Target: formylmethanofuran dehydrogenase from Candidatus Methanollivieraceae, possibly one domain of it: MTFDLTIVTYEDRDIFREEDIFSESYIERAAVIELDEEEMKRYGVSEGENILLHNDDGEVVVKVKRSEEEGGGIGYMPRSPWSSILLSEETKGGILGYKHIKVNAKKTNAPVTDLKVLFK
Starting binder, an antibody Fv with chains VH and VL, each numbered sequentially from its first residue: VH: QVQLQQPGAELVKPGASVKMSCKASGYTSNVAKMTWVKQRPGQGLEWIGDIFVFFLGINYNEKFKSKATLTVDTSSSTAYMQLRSLTSEDSAVYYCARWDYDVEKESLGGVYWGQGTSVTVSS VL: DIVLTQSPVSLAVSLGQRATISCRASESVYYYDVDRMYWYQQKPGQAPKLLIYRASTLESGIPARFSGSGSRTDFTLTIHPVEADDVATYYCQQSRGDPSTFGGGTKLEIK

Computed backbone of the complex, before any changes:
Amino acid sequence: MTFDLTIVTYEDRDIFREEDIFSESYIERAAVIELDEEEMKRYGVSEGENILLHNDDGEVVVKVKRSEEEGGGIGYMPRSPWSSILLSEETKGGILGYKHIKVNAKKTNAPVTDLKVLFK
Amino acid sequence: QVQLQQPGAELVKPGASVKMSCKASGYTSNVAKMTWVKQRPGQGLEWIGDIFVFFLGINYNEKFKSKATLTVDTSSSTAYMQLRSLTSEDSAVYYCARWDYDVEKESLGGVYWGQGTSVTVSS
Amino acid sequence: DIVLTQSPVSLAVSLGQRATISCRASESVYYYDVDRMYWYQQKPGQAPKLLIYRASTLESGIPARFSGSGSRTDFTLTIHPVEADDVATYYCQQSRGDPSTFGGGTKLEIK
């Protein structure tokens, strides 16, 4: 089942301060998408499952976390290598990023995308 | 060997702005975190903020959010800090540091510092 | 803000002996399995240099006579044996709290 999401990125100060971006603890905090519980039910996804996010700029697999925020069709992601791959090359590395990123999403058994792949 | 080049000195008038650069060379990876630090004469260190190179990420010390703007230009391997509405309290040495990541080893590759930019706000 | 209190403010140590520098945090800097504590050396007119990260991990290229220990709120930088090149000011830094903060510094001199 494929569904559309609008991703809203946010800054998480604990994530941004992590000096070891290759640590398991960083990946567990940063490689996530937060979805409303009602949206998870609607799309047949559960917390801890992986979803593939795709648009014209890139694709990435991240882990679902439950969001306390209500918002049909909205997913929240911390700003990170995983959320940045979905932006055009011109917006990476700058302050000006898209606040709303359109993606197609689907449940997957694939593992969370490895950082080495994101930095290629 | 990674090197960071900062301009040595900037003399500016109160109320003006200054934009200083921190140009990186000799790195093996384009993935890095750039840190900016303030040190007034004879005093300790104050963290201004961090900005990641190559992916979205910026975090400011709240005290500096209205004072400083951090940017990066990945095509020139240069990080910038702009300070605005300068006062005598802004006279200091400003260091940039590069937390360089070794993508192949999946580890911190090293931390490298510029020699600092001495900003003097004339009274 | 997490306040870092370093002690002593200065110390003088004979060549070959042990220098011990303390950093006490006003709250725990432990987060996600690591103590988010760093140690820096700064010589006059120079930029800071990272010695230790994660409380006890030696940065690449730093001599093994530098070591860090402690956890949560109480941390120690140890230099043994002290060499002439170690004359500098030493700072601790934490990155658990917002903002990241530094200690006030400890000046090491040779006796």
Every structure and every outcome below was computed by a model that scored predicted interfaces; nothing was measured.

Step 1 made two changes in the second CDR loop of VH, Phe52→Val and Phe54→Leu. Phe52 had lain against the target's Phe16 and Ile21, and Phe54 against its Phe119. Regarding the target, the Phe52→Val, Phe54→Leu variant was predicted to be a worse binder than the best design so far, which was still the starting one. Val52 made only slight contact with Phe16 and none with Ile21, while Leu54 stayed on Phe119. VH Val103 also lost its contact with the target's Phe22. The smaller Val probably left part of the greasy surface uncovered, though the two changes were not separated.

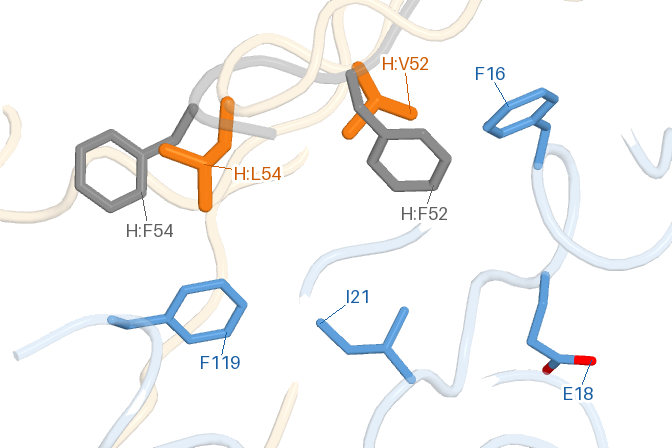
VH Phe52→Val and Phe54→Leu beside the target's Phe16, Glu18, Ile21 and Phe119, with the old side chains in gray, the new ones in orange and the target's residues in blue. Here and below, any dashes link polar atoms that lie close in one sampled model; the text follows the consensus of the predictions, so the two can differ.

Step 2 combined Val103→Ile and Ser107→Glu in the third CDR loop of VH with Tyr31→Gln in the first CDR loop of VL. Val103 had rested on the target's Phe22, Lys116 and Phe119; Ser107 had only grazed Phe22; VL Tyr31 had contacted Asp14 and hydrogen-bonded to it. Introducing the three changes into the binder was predicted to increase its affinity for the target, and they were carried forward. Ile103 kept Lys116 and Phe119 but not Phe22, Glu107 still only grazed Phe22, and Gln31 kept the hydrogen bond to Asp14. Next to it, VL Tyr32 gained its own hydrogen bond to Asp14, while VL Tyr38 lost Glu19. The contacts do not show which change mattered.

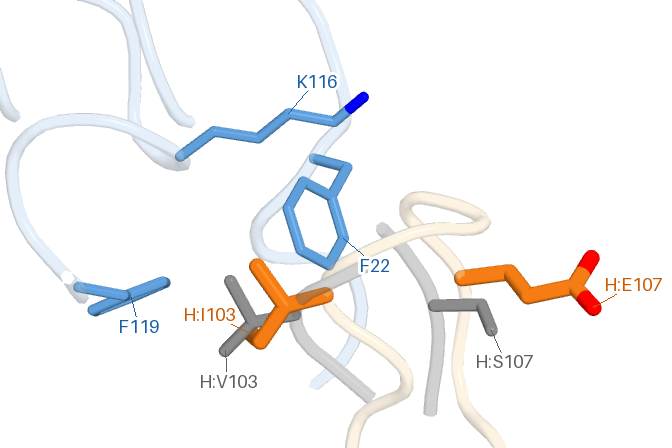
VH Val103→Ile and Ser107→Glu near the target's Phe22, Lys116 and Phe119.

Step 3 was a single change in the third CDR loop of VL, Asp98→Lys. Asp98 had formed a salt bridge with the target's Arg13. The model predicted that Asp98→Lys weakens binding, so the best design so far was kept. Lys98 sat against Arg13 with the same positive charge. Farther away, VH Trp99 and Tyr101 lost their contacts with Glu19. The likely reason is charge: an attraction had been swapped for a repulsion.

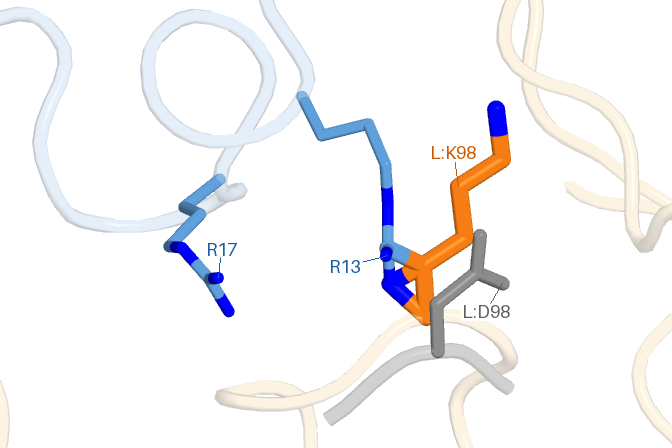
VL Asp98→Lys facing the target's Arg13 and Arg17.

Step 4 brought together Phe55→Asp and Tyr101→Phe in VH and Tyr32→Pro in VL. Phe55 had covered the target's Phe16, Arg79, Ser80 and Pro81. Tyr101 had hydrogen-bonded through its side chain to the backbone of Glu19 and lain against Glu19, Ile21 and Phe22. VL Tyr32 had hydrogen-bonded to Asp14 and touched Arg29. In terms of binding the target, the three changes together were predicted to make the binder far inferior to the best design so far, and they were dropped. Asp55 hydrogen-bonded to Arg79 and Ser80 but lost Phe16 and Pro81. Phe101 kept its neighbors without the hydrogen bond, and Pro32 touched only Ser25. A small charged side chain is a poor substitute for an aromatic ring on a greasy patch, which may be part of the cause, but the shares cannot be divided.

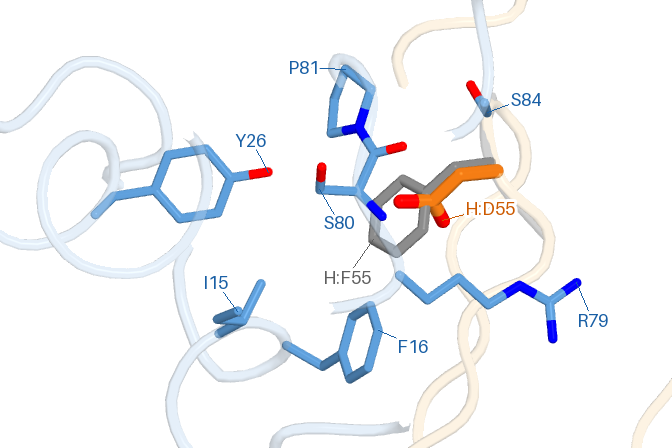
VH Phe55→Asp among the target's Ile15, Phe16, Tyr26, Arg79, Ser80, Pro81 and Ser84.

Step 5 returned to VH position 52 with Phe52→Trp alone. In the best design so far, Phe52 lay against the target's Ile21. The prediction for Phe52→Trp was that binding improves, and Trp52 was carried forward. It covered both Phe16 and Ile21, and its side chain hydrogen-bonded to the backbone of Phe16. Trp is larger than Phe and has a polar N–H that Phe lacks, which probably explains the gain.

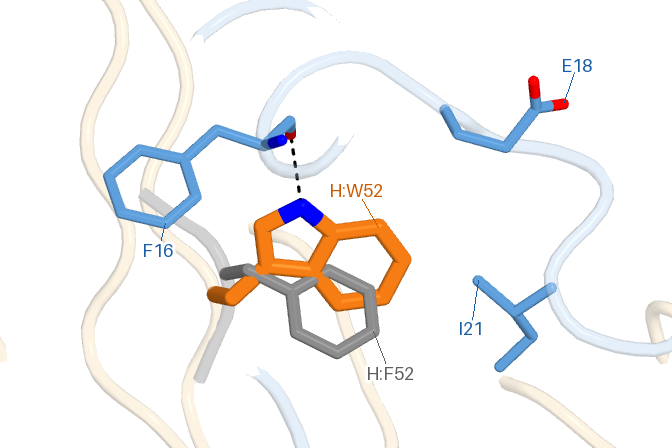
VH Phe52→Trp beside the target's Phe16, Glu18 and Ile21.

Step 6 made three changes in VH: Gly57→Ser, Tyr101→Glu and Ile103→Leu. Gly57 had only skimmed the target's Phe16. Tyr101 had the same Glu19, Ile21 and Phe22 contacts as before, and Ile103 rested on Lys116 and Phe119. Regarding the target, the triple variant was predicted to be a far worse binder than the best design so far, which stayed in place. Ser57 now lay against Phe16 and hydrogen-bonded to Glu11, and Leu103 exchanged Lys116 for Phe22. Glu101 lost Glu19, and VH Phe55 let go of Phe16 and Arg79. Putting a negative charge near Glu19 was probably unfavorable, but the changes were not tested apart here.

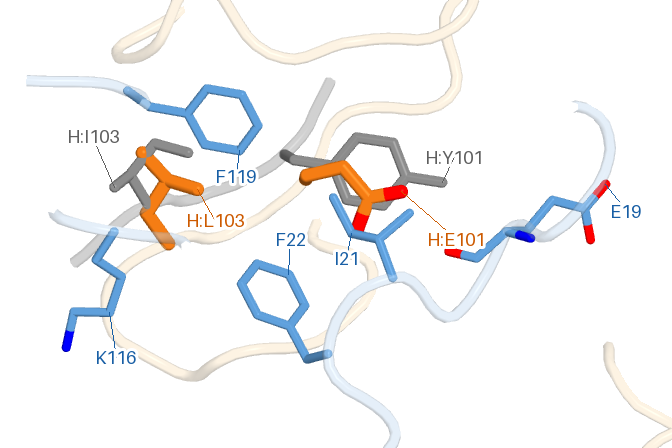
VH Tyr101→Glu and Ile103→Leu near the target's Glu19, Ile21, Phe22, Lys116 and Phe119.

Step 7 joined Val31→Phe and Glu106→Ala in VH with Arg96→Tyr in VL. Val31 had touched the target's Phe119. Glu106 had contacted Phe22 and Lys116, with the like-charged Asp114 close by, and Arg96 had hydrogen-bonded through its backbone to Arg17. Introducing these changes into the binder was predicted to leave its affinity for the target about unchanged, so they were not carried forward. Phe31 reached Ile21 and Pro81 as well as Phe119, Ala106 kept only Phe22, and Tyr96 lost the hydrogen bond. The added aromatic contact may have offset the losses.

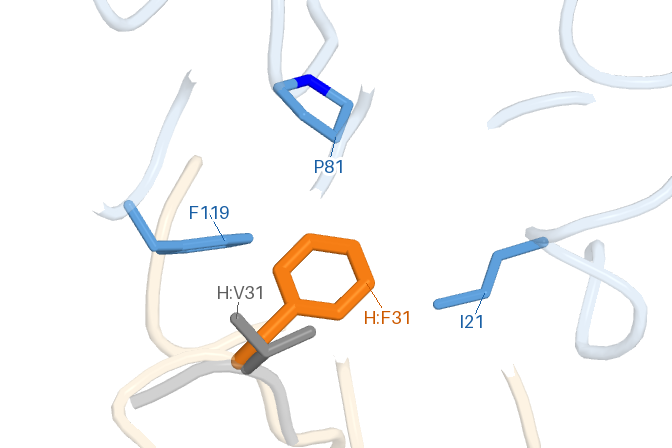
VH Val31→Phe beside the target's Ile21, Pro81 and Phe119.

Step 8 changed two more positions in the second CDR loop of VH, Asp50→Met and Ile58→Tyr. Asp50 had sat near the target's Glu19, like charge facing like, and Ile58 had made only faint contact with Phe16. The model predicted that the pair improves binding, and both changes were carried forward. Met50 touched Phe16 lightly, and Tyr58 hydrogen-bonded to Glu11. Nearby, VH Leu56 gained contacts with Arg79, and Asn59 moved its hydrogen bond from Phe16 to Arg17. Losing a repulsion and gaining a polar contact would both be expected to help, though neither change was tried alone.

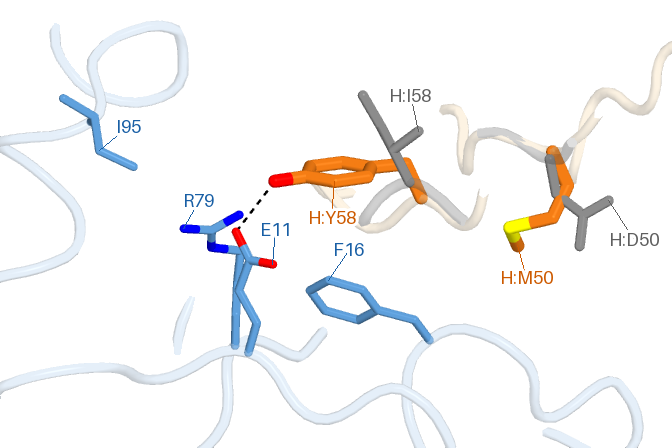
VH Asp50→Met and Ile58→Tyr near the target's Glu11, Phe16, Arg79 and Ile95.

Step 9 was a single change in VL, Ser95→Arg. Ser95 had hydrogen-bonded to the target's Glu19 and, through its backbone, to Arg17. In terms of binding the target, Ser95→Arg was predicted to make the binder inferior to the best design so far, and it was set aside. Yet Arg95 kept the backbone bond and formed a salt bridge with Glu19, so its own contacts do not explain the result. VH Phe54 lost Pro81 and VH Leu56 lost Arg79, which may be part of it.

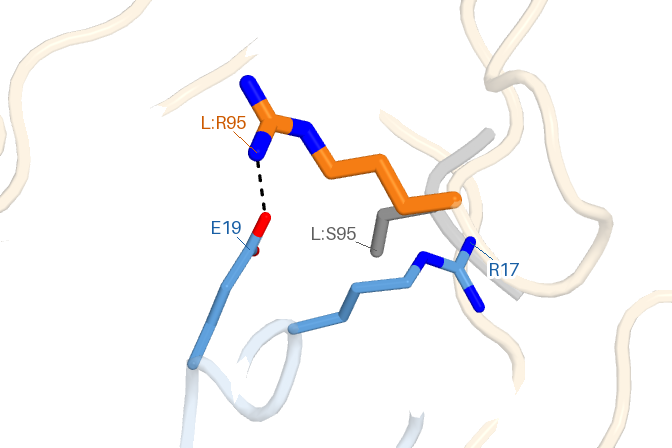
VL Ser95→Arg facing the target's Arg17 and Glu19.

Step 10 tried Asp102→Gly and Glu106→Leu in VH together with Gly97→Lys in VL. Asp102 had scarcely met the target's Phe22, Glu106 had contacted Phe22 and Lys116 near Asp114, and Gly97 had hydrogen-bonded through its backbone to Arg17. The prediction for this trio was that binding deteriorates, and the best design so far stood. Gly102 was as marginal as Asp102, Leu106 kept Phe22 but lost Lys116, and Lys97 lost its hydrogen bond. VH Tyr58 also lost Glu11. Leu cannot offer Lys116 an opposite charge, a plausible contributor among several.

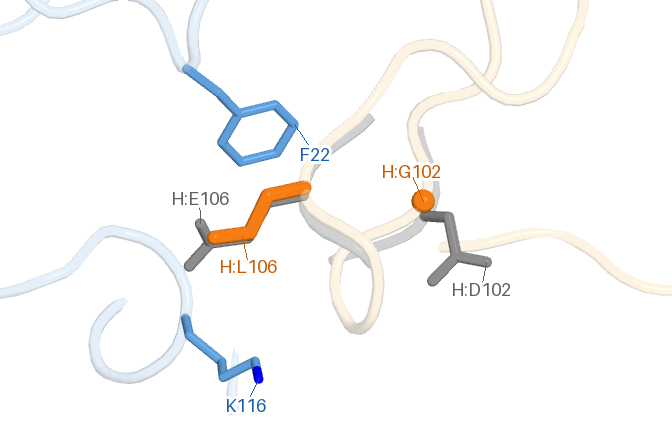
VH Asp102→Gly and Glu106→Leu near the target's Phe22 and Lys116.

Step 11 tested Gly57→Ser in VH by itself. Gly57 still only skimmed the target's Phe16. Regarding the target, the Gly57→Ser variant was predicted to be a far worse binder than the best design so far, and Gly57 was retained. Ser57 made fuller contact with Phe16, but Phe55 lost Phe16 and Arg79, and Phe54 lost Pro81. Even a small side chain here probably displaced the neighboring aromatics.

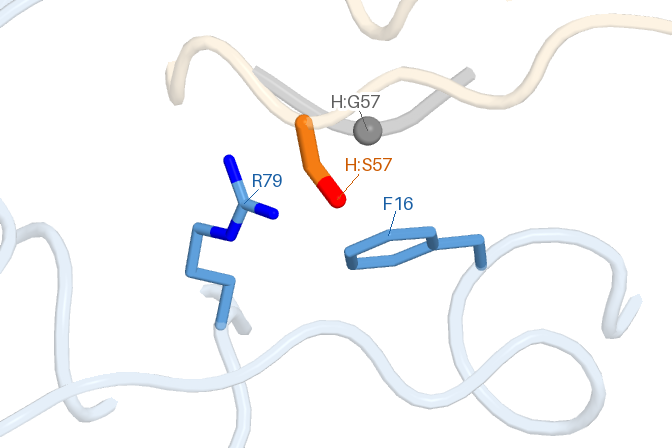
VH Gly57→Ser beside the target's Phe16 and Arg79.

Step 12 changed VH Phe54→Thr alone. Phe54 had lain across the target's Pro81 and Phe119. Introducing Phe54→Thr into the binder was predicted to decrease its affinity for the target, so Phe54 stayed. Thr54 held on to Phe119 but not Pro81, and Phe55 again lost Phe16 and Arg79. Thr is smaller and more polar than Phe, which probably suits this greasy spot less well.

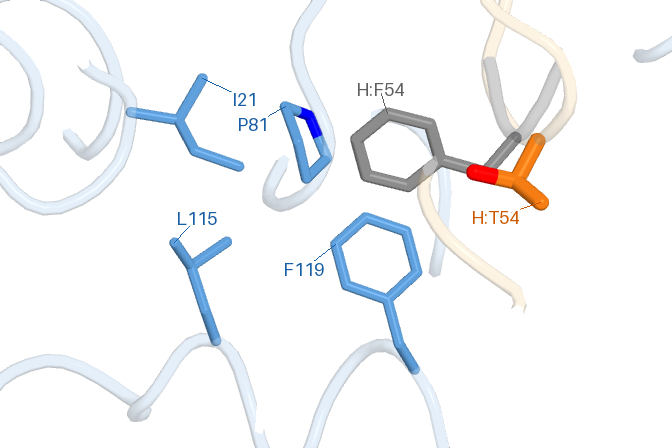
VH Phe54→Thr near the target's Ile21, Pro81, Leu115 and Phe119.

Step 13 paired Gly57→Asn with Ile103→Glu, both in VH. Gly57 had skimmed the target's Phe16, and Ile103 had made slight contact with Phe22 and Lys116. The model predicted that the pair weakens binding, and neither change was kept. Asn57 lay against Phe16 and hydrogen-bonded to the backbone of Arg79, while Glu103 sat against Lys116. Once more Phe55 lost Phe16 and Phe54 lost Pro81. As with Ser57, a side chain at this position may have disturbed its neighbors, though Glu103 could also have contributed.

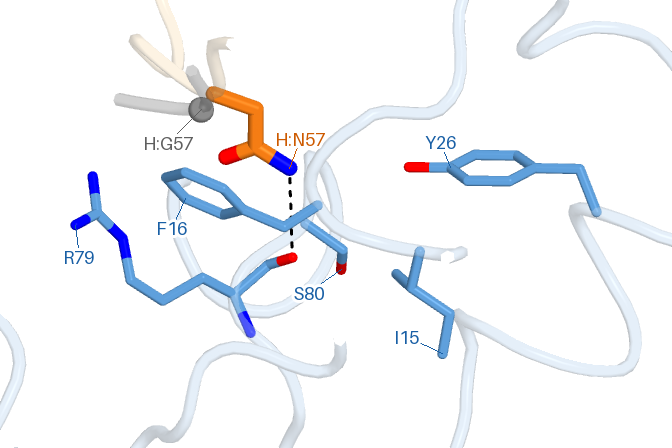
VH Gly57→Asn among the target's Ile15, Phe16, Tyr26, Arg79 and Ser80.

Step 14 combined Phe55→Leu and Glu106→Ala in VH. Phe55 had covered the target's Phe16, Arg79, Ser80 and Pro81, and Glu106 had contacted Phe22 and Lys116 near Asp114. In terms of binding the target, the pair was predicted to make the binder inferior to the best design so far, which remained unchanged. Leu55 kept Ser80 and Pro81 but lost Phe16 and Arg79, and Ala106 kept only Phe22. Leu's smaller, non-aromatic side chain probably covered less of the patch, with Ala106 a possible second cause.

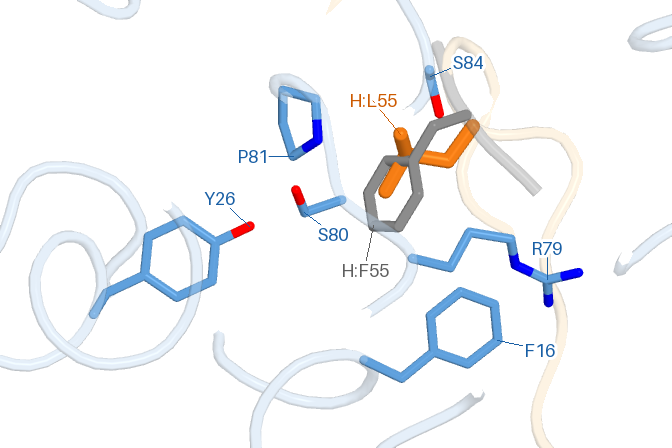
VH Phe55→Leu among the target's Phe16, Tyr26, Arg79, Ser80, Pro81 and Ser84.

The best design overall was therefore the one from step 8, predicted to bind far better than the starting binder. It carried Asp50→Met, Phe52→Trp, Ile58→Tyr, Val103→Ile and Ser107→Glu in VH, and Tyr31→Gln in VL.
Final binder, VH and VL: VH: QVQLQQPGAELVKPGASVKMSCKASGYTSNVAKMTWVKQRPGQGLEWIGMIWVFFLGYNYNEKFKSKATLTVDTSSSTAYMQLRSLTSEDSAVYYCARWDYDIEKEELGGVYWGQGTSVTVSS VL: DIVLTQSPVSLAVSLGQRATISCRASESVYQYDVDRMYWYQQKPGQAPKLLIYRASTLESGIPARFSGSGSRTDFTLTIHPVEADDVATYYCQQSRGDPSTFGGGTKLEIK

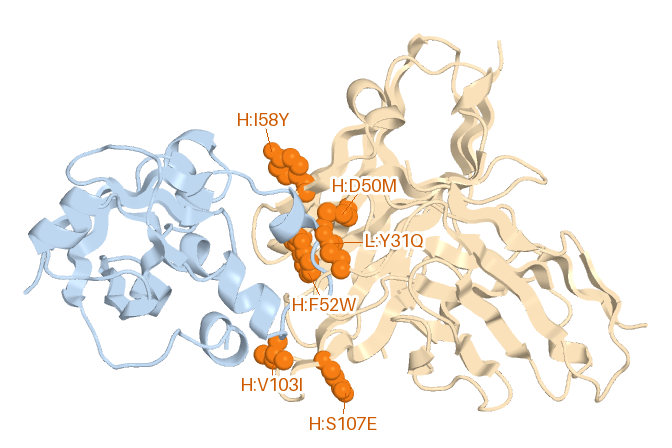
The whole final complex, with the target in pale blue, the binder in pale orange and the side chains that differ from the start as orange spheres.

For this target, the predictions favored broad aromatic side chains from the second CDR loop of VH, laid over Phe16, Ile21, Pro81 and Phe119. Trp52 and Phe54 had the clearest support, from single changes. Phe55 looked equally important, but Asp and Leu were tried there only alongside other changes. Gly57 was best left without a side chain: Ser alone was predicted to be far worse, and Asn did no better in company.

Around that greasy center, charge and polarity had to match. VL Asp98 suited Arg13 and Arg17, and reversing its charge was predicted to hurt. Near Glu19, VH Tyr101 offered a hydrogen bond and an aromatic face; Phe and Glu there both fell in far worse combinations, so the evidence is suggestive only. VL Ser95 was better left small, even though Arg gained a salt bridge. Met50 and Tyr58 were favored as a pair, in keeping with avoiding negative charge near Glu19 and reaching Glu11 with a polar group.

Other positions stayed less certain. VH Ile103 arrived in a favorable group, and Leu and Glu there appeared only in unfavorable ones. VH Glu106 met Lys116, yet Ala cost nothing overall in one combination and accompanied a loss in another. The things to avoid were shrinking the aromatics, adding a side chain at VH position 57, and setting like charges against each other.